Q: The target is a thioesterase from Alphaproteobacteria: MTLNIKKAGLEMVERANSSEKQVFGSFYLSRLLGLNISFKNNKCFVAFNSIPTLFNPQGTLHGGIISTLMDISMGHLFEKEQLAGTTIELKTNFLLPIRTEKIICEGSYIKKGKTISVMEAKLYRNDKKLAAYSTSTWKVFEKN

The starting design is a 63-residue minibinder: SEEERARLEDESGEVFLALLFEIAAADAGDPSGEAEVIEEHIAMAFDAYDAWVDRELERRRRQ

Backbone model:
Amino acid sequence: MTLNIKKAGLEMVERANSSEKQVFGSFYLSRLLGLNISFKNNKCFVAFNSIPTLFNPQGTLHGGIISTLMDISMGHLFEKEQLAGTTIELKTNFLLPIRTEKIICEGSYIKKGKTISVMEAKLYRNDKKLAAYSTSTWKVFEKN
Amino acid sequence: SEEERARLEDESGEVFLALLFEIAAADAGDPSGEAEVIEEHIAMAFDAYDAWVDRELERRRRQ
């Protein structure tokens, strides 16, 4: 299926511009990408619809977008904890290609430390297979 | 049509997450929503969501 890339791009920007919020759960990038972000039992879930506007030239979801979704799912855990964090390291393994389909990403703690936290994220395709796996290391701060 | 489905799926990600959490709660027998989400729940949520999309598209076509 070929989606009209220009029309979809305009719709993404219109959605992003629909609010001036810049908070966890609803910020410009999240609206631009059409993310739905929720928390459950110390995990963060990000639902996303992969569309051709965000593909690499070979026709699959861009690895940078995949890494962004996974980073968001992990970084949002700090908001749930009333903390702040800065990424030290993010590593993503791209296991399967993602095409035009719904995906879900879950982020969770591996180690919740006072000054250093280690997290992981798992991203699933519509066919229920694991398509990407990330780990990350964060420097933790107390929120103002 | 494929376009109608894609548009509905684009605007209903919150339904997907709600179904996922309902499935997890039902499996644990805990409606409080503290149940752990596991990989099997994610798989079930994809199926439940597809079914919901089918019903919602049919409902909209009748209007």
């Amino acid at each position: 299926m070929t989606l009209n890339i220009k029309k979809a791009g305009l719709e993404m920007v219109e959605r992003a511009n629909s609010s001036e919020k810049q908070v966890f759960g609803s910020f410009y990038l999240s609206r631009l990408l059409g993310l739905n972000i929720s928390f459950k039992n110390n995990k963060c879930f990000v639902a996303f619809n992969s569309i051709p506007t965000l593909f690499n030239p070979q026709g699959t979801l861009h690895g940078g977008i995949i890494s962004t979704l996974m980073d968001i799912s992990m970084g949002h855990l700090f908001e749930k904890e009333q903390l702040a964090g800065t990424t030290i390291e993010l590593k993503t393994n791209f296991l399967l290609p993602i095409r035009t389909e719904k995906i879900i990403c879950e982020g969770s703690y591996i180690k919740k430390g006072k000054t250093i936290s280690v997290m992981e994220a798992k991203l699933y395709r519509n066919d229920k297979k694991l398509a990407a796996y990330s780990t990350s290391t964060w420097k933790v701060f107390e929120k103002n | 049509s494929e376009e109608e489905r894609a548009r509905l799926e684009d605007e209903s990600g919150e339904v997907f997450l709600a179904l996922l959490f309902e499935i997890a709660a039902a499996d644990a027998g805990d409606p409080s929503g503290e149940a752990e989400v596991i990989e099997e729940h994610i798989a079930m949520a994809f199926d439940a969501y597809d079914a919901w999309v089918d019903r919602e598209l049919e409902r909209r076509r009748r209007q």

How does it sit?

A: All structures and outcomes here are computed, not measured. Two helices and their connecting loop lie against the target's strands. The first helix faces target Asn36, Phe45 and Ala47, the loop runs past target Lys40 and Asn41, and the second helix meets target Tyr124 through Lys128.

Q: Binder Leu17 rests on target Asn36 and Ala47, and binder Phe46 against target Lys102 to Ile104, Tyr124 to Asn126, and Lys128. Is the predicted effect of L17F+F46N on affinity positive, negative, or null?

A: Strongly negative. No reliable bound arrangement emerges. Asparagine probably cannot replace the ring's broad packing, though the bulkier residue at 17 may also contribute.

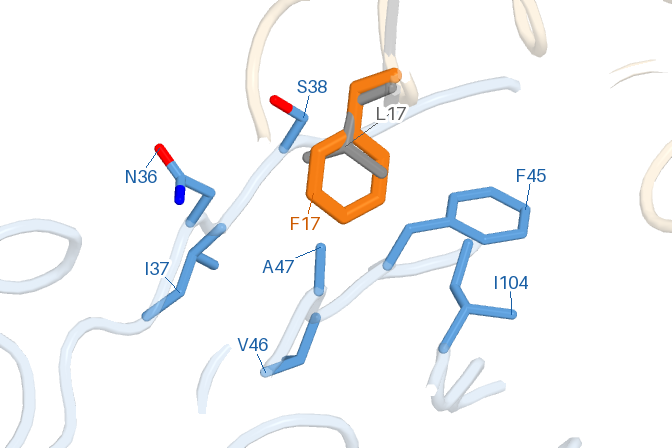
L17F overlaid on the earlier pose, with the old side chain gray, the new one orange, and target residues including Asn36, Phe45 and Ala47 blue. In every panel, a dashed line is a polar contact in that particular model; some don't hold up in repeat predictions, and the text doesn't count them.

Q: Binder Glu14 grazes target Asn36, Ala35 makes a backbone hydrogen bond to target Asn41, and Ile42 leans on target Tyr124. How does E14N+A35L+I42L look for binding?

A: Very poor; predicted binding deteriorates sharply. The binder's placement becomes uncertain, and no single mutation can be blamed.

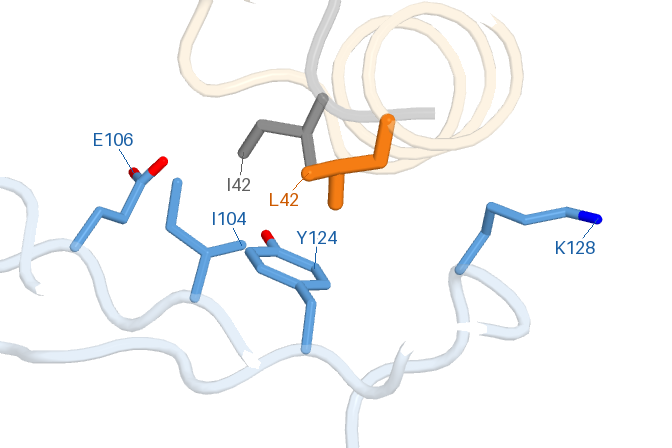
I42L beside target Ile104, Glu106, Tyr124 and Lys128.

Q: Binder Phe16 contacts target Lys102 and Ile104, and binder Tyr49 shares that lysine. Is F16S+Y49W expected to bind more strongly than the start?

A: No, far more weakly, with no dependable pose. Serine may leave a hydrophobic gap, or tryptophan may crowd the lysine.

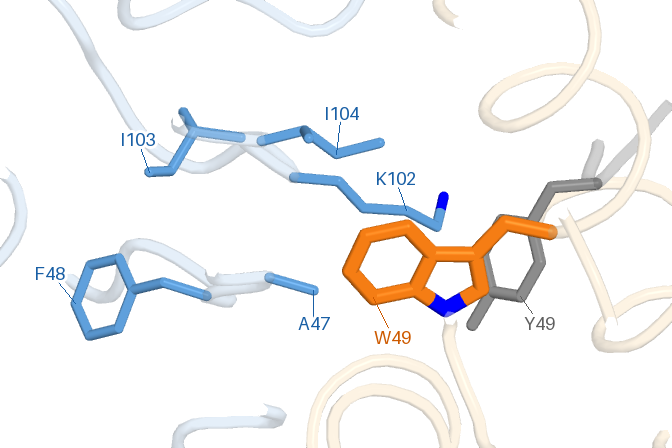
Y49W near target Lys102, Ile103 and Ile104.

Q: F16R changes only that ring on target Lys102 and Ile104. Is the prediction better, worse, or a tie?

A: Far worse. The binder finds no clear position, plausibly because a positive charge suits neither the lysine nor the hydrophobic isoleucine.

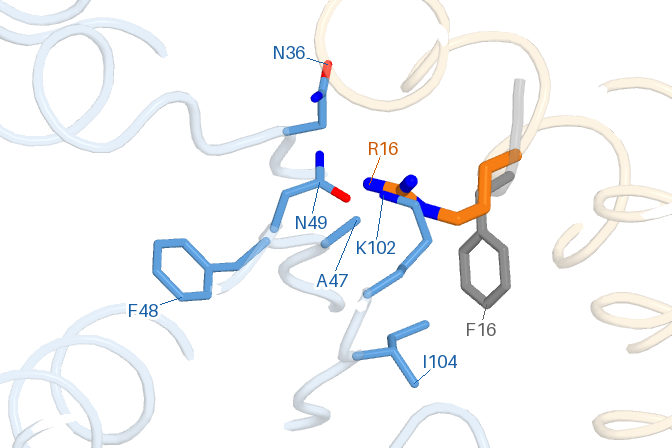
F16R overlaid on the earlier pose, near target Lys102 and Ile104.

Q: Binder Glu39 lies against target Tyr124. What is the computed effect of E39D on affinity?

A: About null, so Glu39 stays. Aspartate hydrogen-bonds to the tyrosine but sits near the negative target Glu106, and the two effects may cancel.

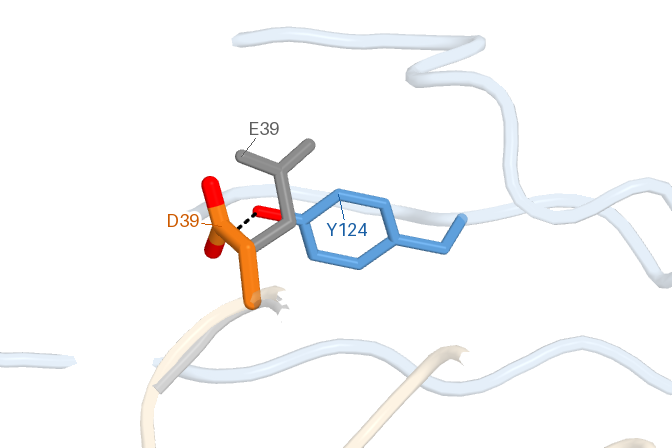
E39D beside target Tyr124.

Q: Binder Phe46 nestles between the target's Lys102 and Tyr124 segments, and binder Asp47 forms a salt bridge with target Lys128. What is the outlook for F46S+D47Q?

A: Predicted binding falls steeply, leaving no trustworthy contacts to inspect. Losing both a large ring and a charge pair probably loosens the second helix.

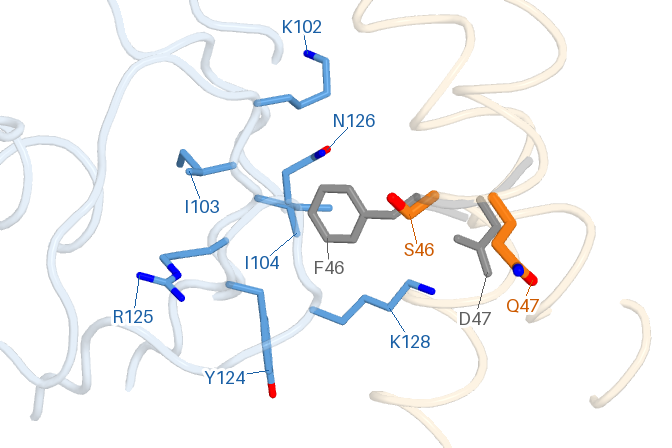
F46S+D47Q overlaid on the earlier pose, near target Lys102, Tyr124 and Lys128.

Q: E39R reverses the charge next to target Tyr124. Is this variant a stronger binder in the prediction?

A: No, much weaker, and its pose is unresolved. Since aspartate is tolerated, arginine's positive charge or greater size may be responsible.

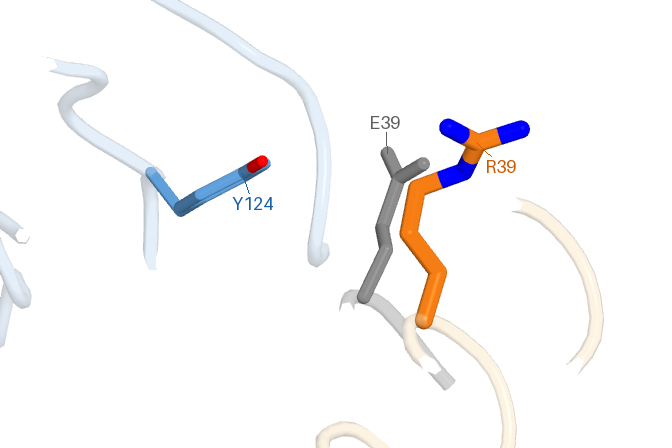
E39R overlaid on the earlier pose, beside target Tyr124.

Q: Binder Gly13 only skims target Asn36, Ala47 and Lys102. Would you tag the prediction for G13N better, worse, or tie?

A: Better, and it becomes the working design. Asn13 hydrogen-bonds to target Asn36, Asn49 and Lys102, and packs against target Asn36 and Ala47. Binder Glu9 gains a backbone hydrogen bond to that lysine, while binder Glu2 and Phe46 lose some packing. Asparagine seems to fill a vacant space lined with polar partners.

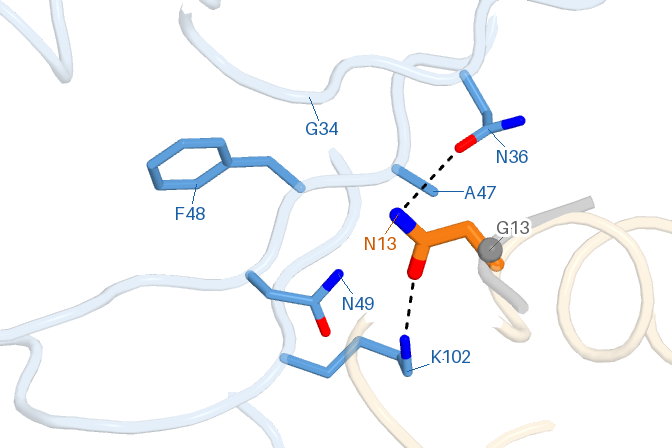
G13N among target Asn36, Ala47, Asn49 and Lys102.

Q: L17H replaces the leucine on target Asn36 and Ala47. Which way does predicted affinity move?

A: Far down from the working design, with no credible pose. A rigid, polar ring may fit poorly where an aliphatic chain sits.

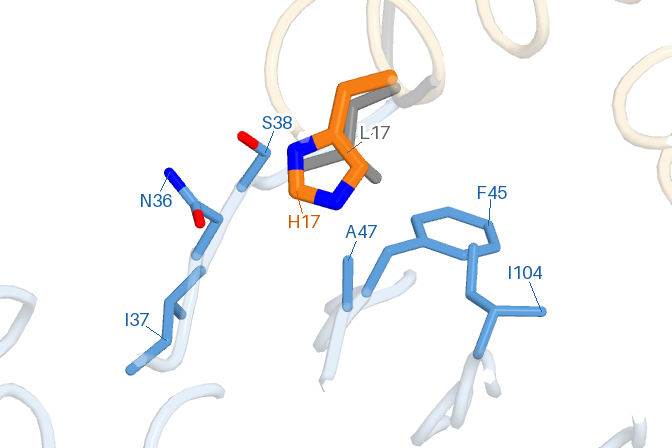
L17H overlaid on the earlier pose, near target Asn36, Phe45 and Ala47.

Q: Binder Leu20 touches target Phe45, and binder Glu39 adjoins target Tyr124. How does L20K+E39K look?

A: Much worse for modelled binding, and the complex is ill defined. Lysine may be costly to bury against phenylalanine, and E39K echoes the charge reversal of E39R, but their shares cannot be separated.

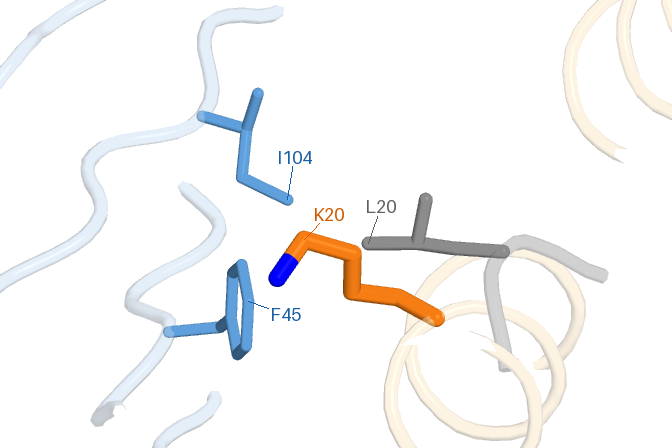
L20K overlaid on the earlier pose, near target Phe45 and Ile104.

Q: Binder Glu9 and Glu34 make backbone hydrogen bonds to target Lys102 and Asn41 respectively, and binder Leu17 still meets target Asn36 and Ala47. Is E9L+L17M+E34D predicted to bind more strongly than the working design?

A: Yes, and all three mutations carry forward. Met17 keeps leucine's partners and adds target Ser38, Phe45, Val46 and Ile104. Asp34 rests against target Asn41 and bonds to its backbone, while Leu9 retains its backbone bond. Binder Asn13 shifts from target Asn36 toward Phe48, and binder Arg7 loses a salt bridge to target Glu11. Flexible methionine may follow the strand surface better than a branched chain or ring, though its contribution is not isolated.

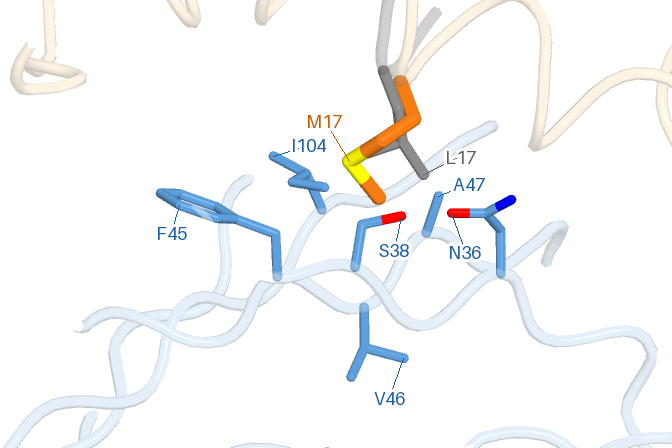
L17M among target Asn36, Ser38, Phe45, Val46, Ala47 and Ile104.

Q: Binder Glu39 and Ile42 both press on target Tyr124, the glutamate also hydrogen-bonding to it. Is E39D+I42T better, worse, or a tie?

A: Far worse by prediction, with no settled placement. E39D alone is neutral in the starting design, so suspicion falls on threonine, which offers the tyrosine less hydrophobic surface.

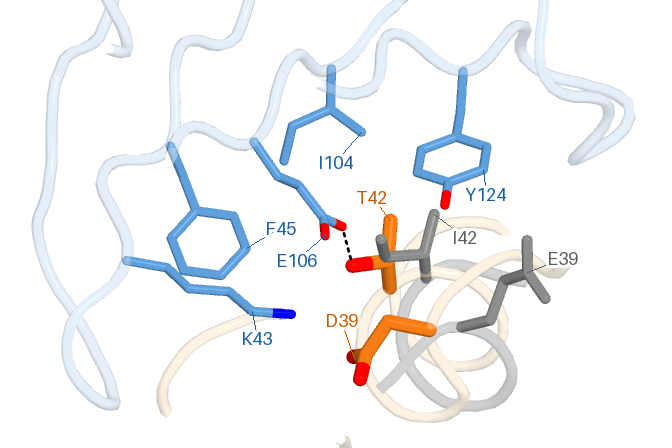
E39D+I42T near target Ile104, Glu106 and Tyr124.

Q: Binder Leu9 has its backbone bond to target Lys102, and binder Glu14 hardly reaches target Asn36. Is the expected effect of L9M+E14G positive, negative, or null?

A: Positive, and both join the working design. Met9 keeps the bond and adds packing against target Glu101. Gly14 remains marginal, and binder Asn13 loses a bond to the backbone of target Ala47. The added packing may help, but so might removing the glutamate.

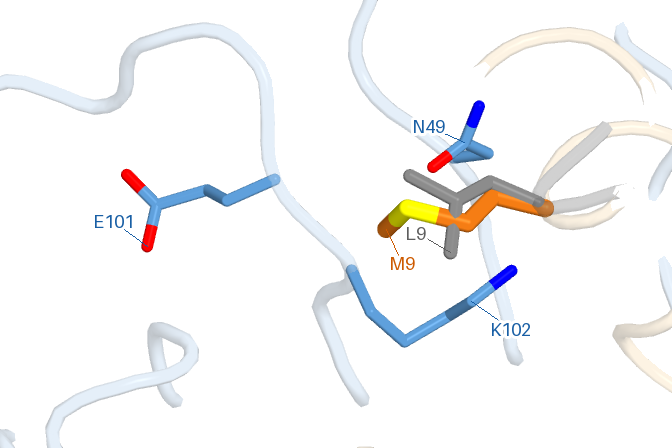
L9M beside target Asn49, Glu101 and Lys102.

Q: Binder Asp10 brushes target Arg15, Asn49 and Ile51. Binder Phe16 covers target Lys102 and Ile104, and binder Phe21 spans target Ser38 to Lys40 and Phe45. How does binding look with D10Y+F16L+F21L?

A: It is predicted to deteriorate greatly, without a convincing pose. Leucines may be too small to replace the rings, although the new tyrosine could also interfere.

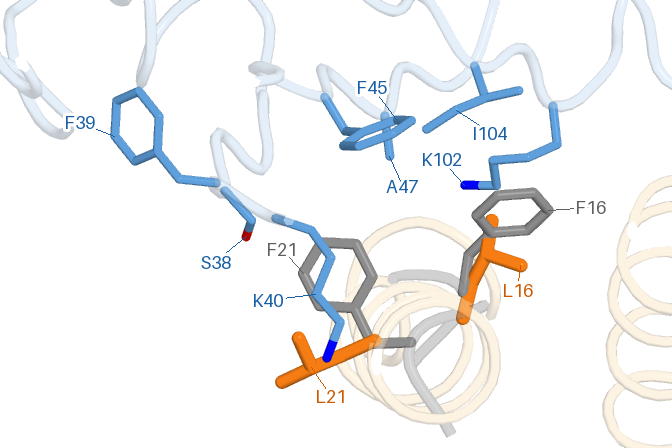
F16L+F21L overlaid on the earlier pose, near target Lys40, Phe45, Lys102 and Ile104.

Q: Binder Asp34 sits against target Asn41 and bonds to its backbone. Does D34S make a stronger predicted binder?

A: No, a weaker one. Ser34 and binder Ala35 make backbone hydrogen bonds to that asparagine, but the packing against it disappears, and binder Leu20 loses touch with target Ile104. Aspartate may seat the loop more snugly.

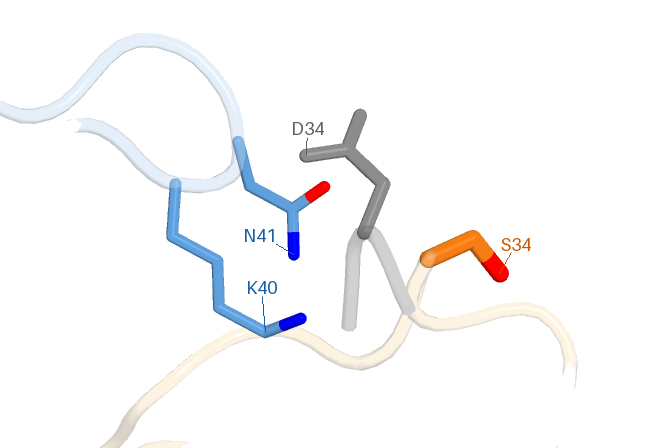
D34S beside target Lys40 and Asn41.

Q: Binder Asn13 now bonds to target Lys102 and the backbone of target Gly34, and lies against target Ala47 and Phe48. Which tag fits the prediction for N13S?

A: Worse, by a wide margin. Serine keeps only the lysine bond, and binder Met17 and Phe21 lose contact with target Val46 and Phe39 respectively. Like glycine, serine appears too short to span this site.

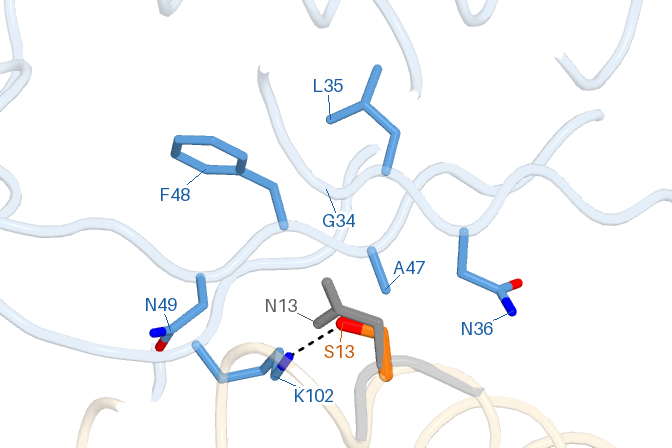
N13S among target Gly34, Ala47, Phe48 and Lys102.

Q: Binder Met9 meets target Glu101 and Lys102, Phe16 covers target Lys102 and Ile104, and Asp34 holds target Asn41. What does M9L+F16M+D34E do to computed affinity?

A: The effect is strongly negative. Leu9 keeps only its backbone bond, Glu34 scarcely reaches the target, and binder Met17 loses target Ile104. Met16 retains the ring's partners, so contacts alone hardly explain the size of the drop. The missing flat ring and the two reversions could all contribute.

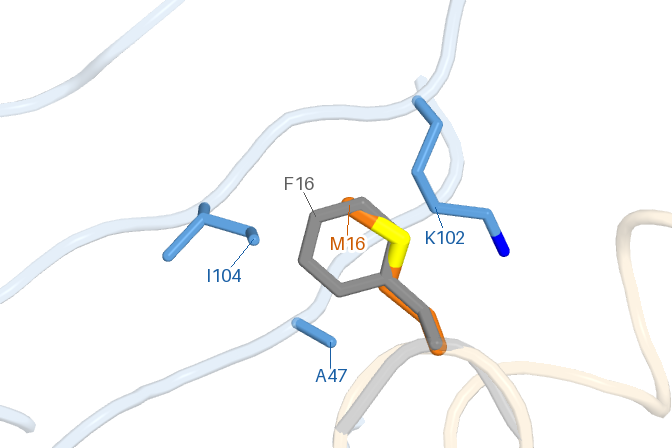
F16M near target Ala47, Lys102 and Ile104.

Q: Which design comes out best overall?

A: The one carrying E9M+G13N+E14G+L17M+E34D, which has a confidently modelled interface and is predicted to bind far better than the start: SEEERARLMDESNGVFMALLFEIAAADAGDPSGDAEVIEEHIAMAFDAYDAWVDRELERRRRQ

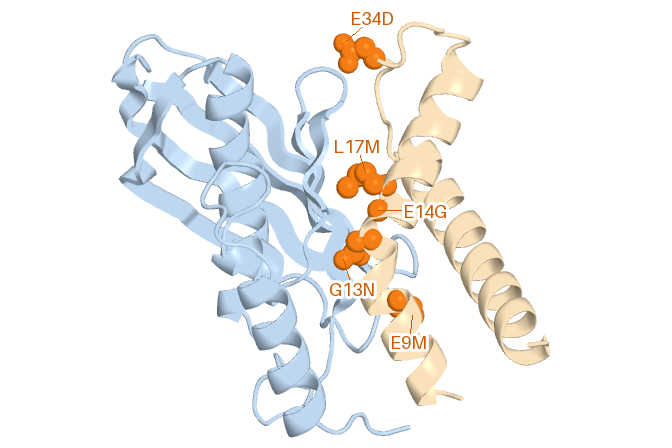
The whole final complex, with the target pale blue, the binder pale orange, and side chains that differ from the start as orange spheres.

Q: What does this target want from a binder?

A: The predictions favor a hydrophobic first-helix face over target Phe45, Ala47 and Ile104, made of binder Phe16, Leu20, Phe21 and a flexible Met17. Beside it, binder Asn13 supplies polar reach toward target Gly34 and Lys102, the only gain traced to a single mutation. Methionine at 9 extends the packing, and aspartate at 34 holds the loop against target Asn41. On the second helix, they favor an acidic residue at 39 and isoleucine at 42 against target Tyr124, an aromatic ring at 46, and aspartate at 47 paired with target Lys128.

They disfavor arginine at binder positions 16 and 39, histidine at 17, and serine at 13 or 34. Variants that shrink or add polarity to positions 20, 21, 42 or 46 also fare badly, though that evidence comes only from combined mutations.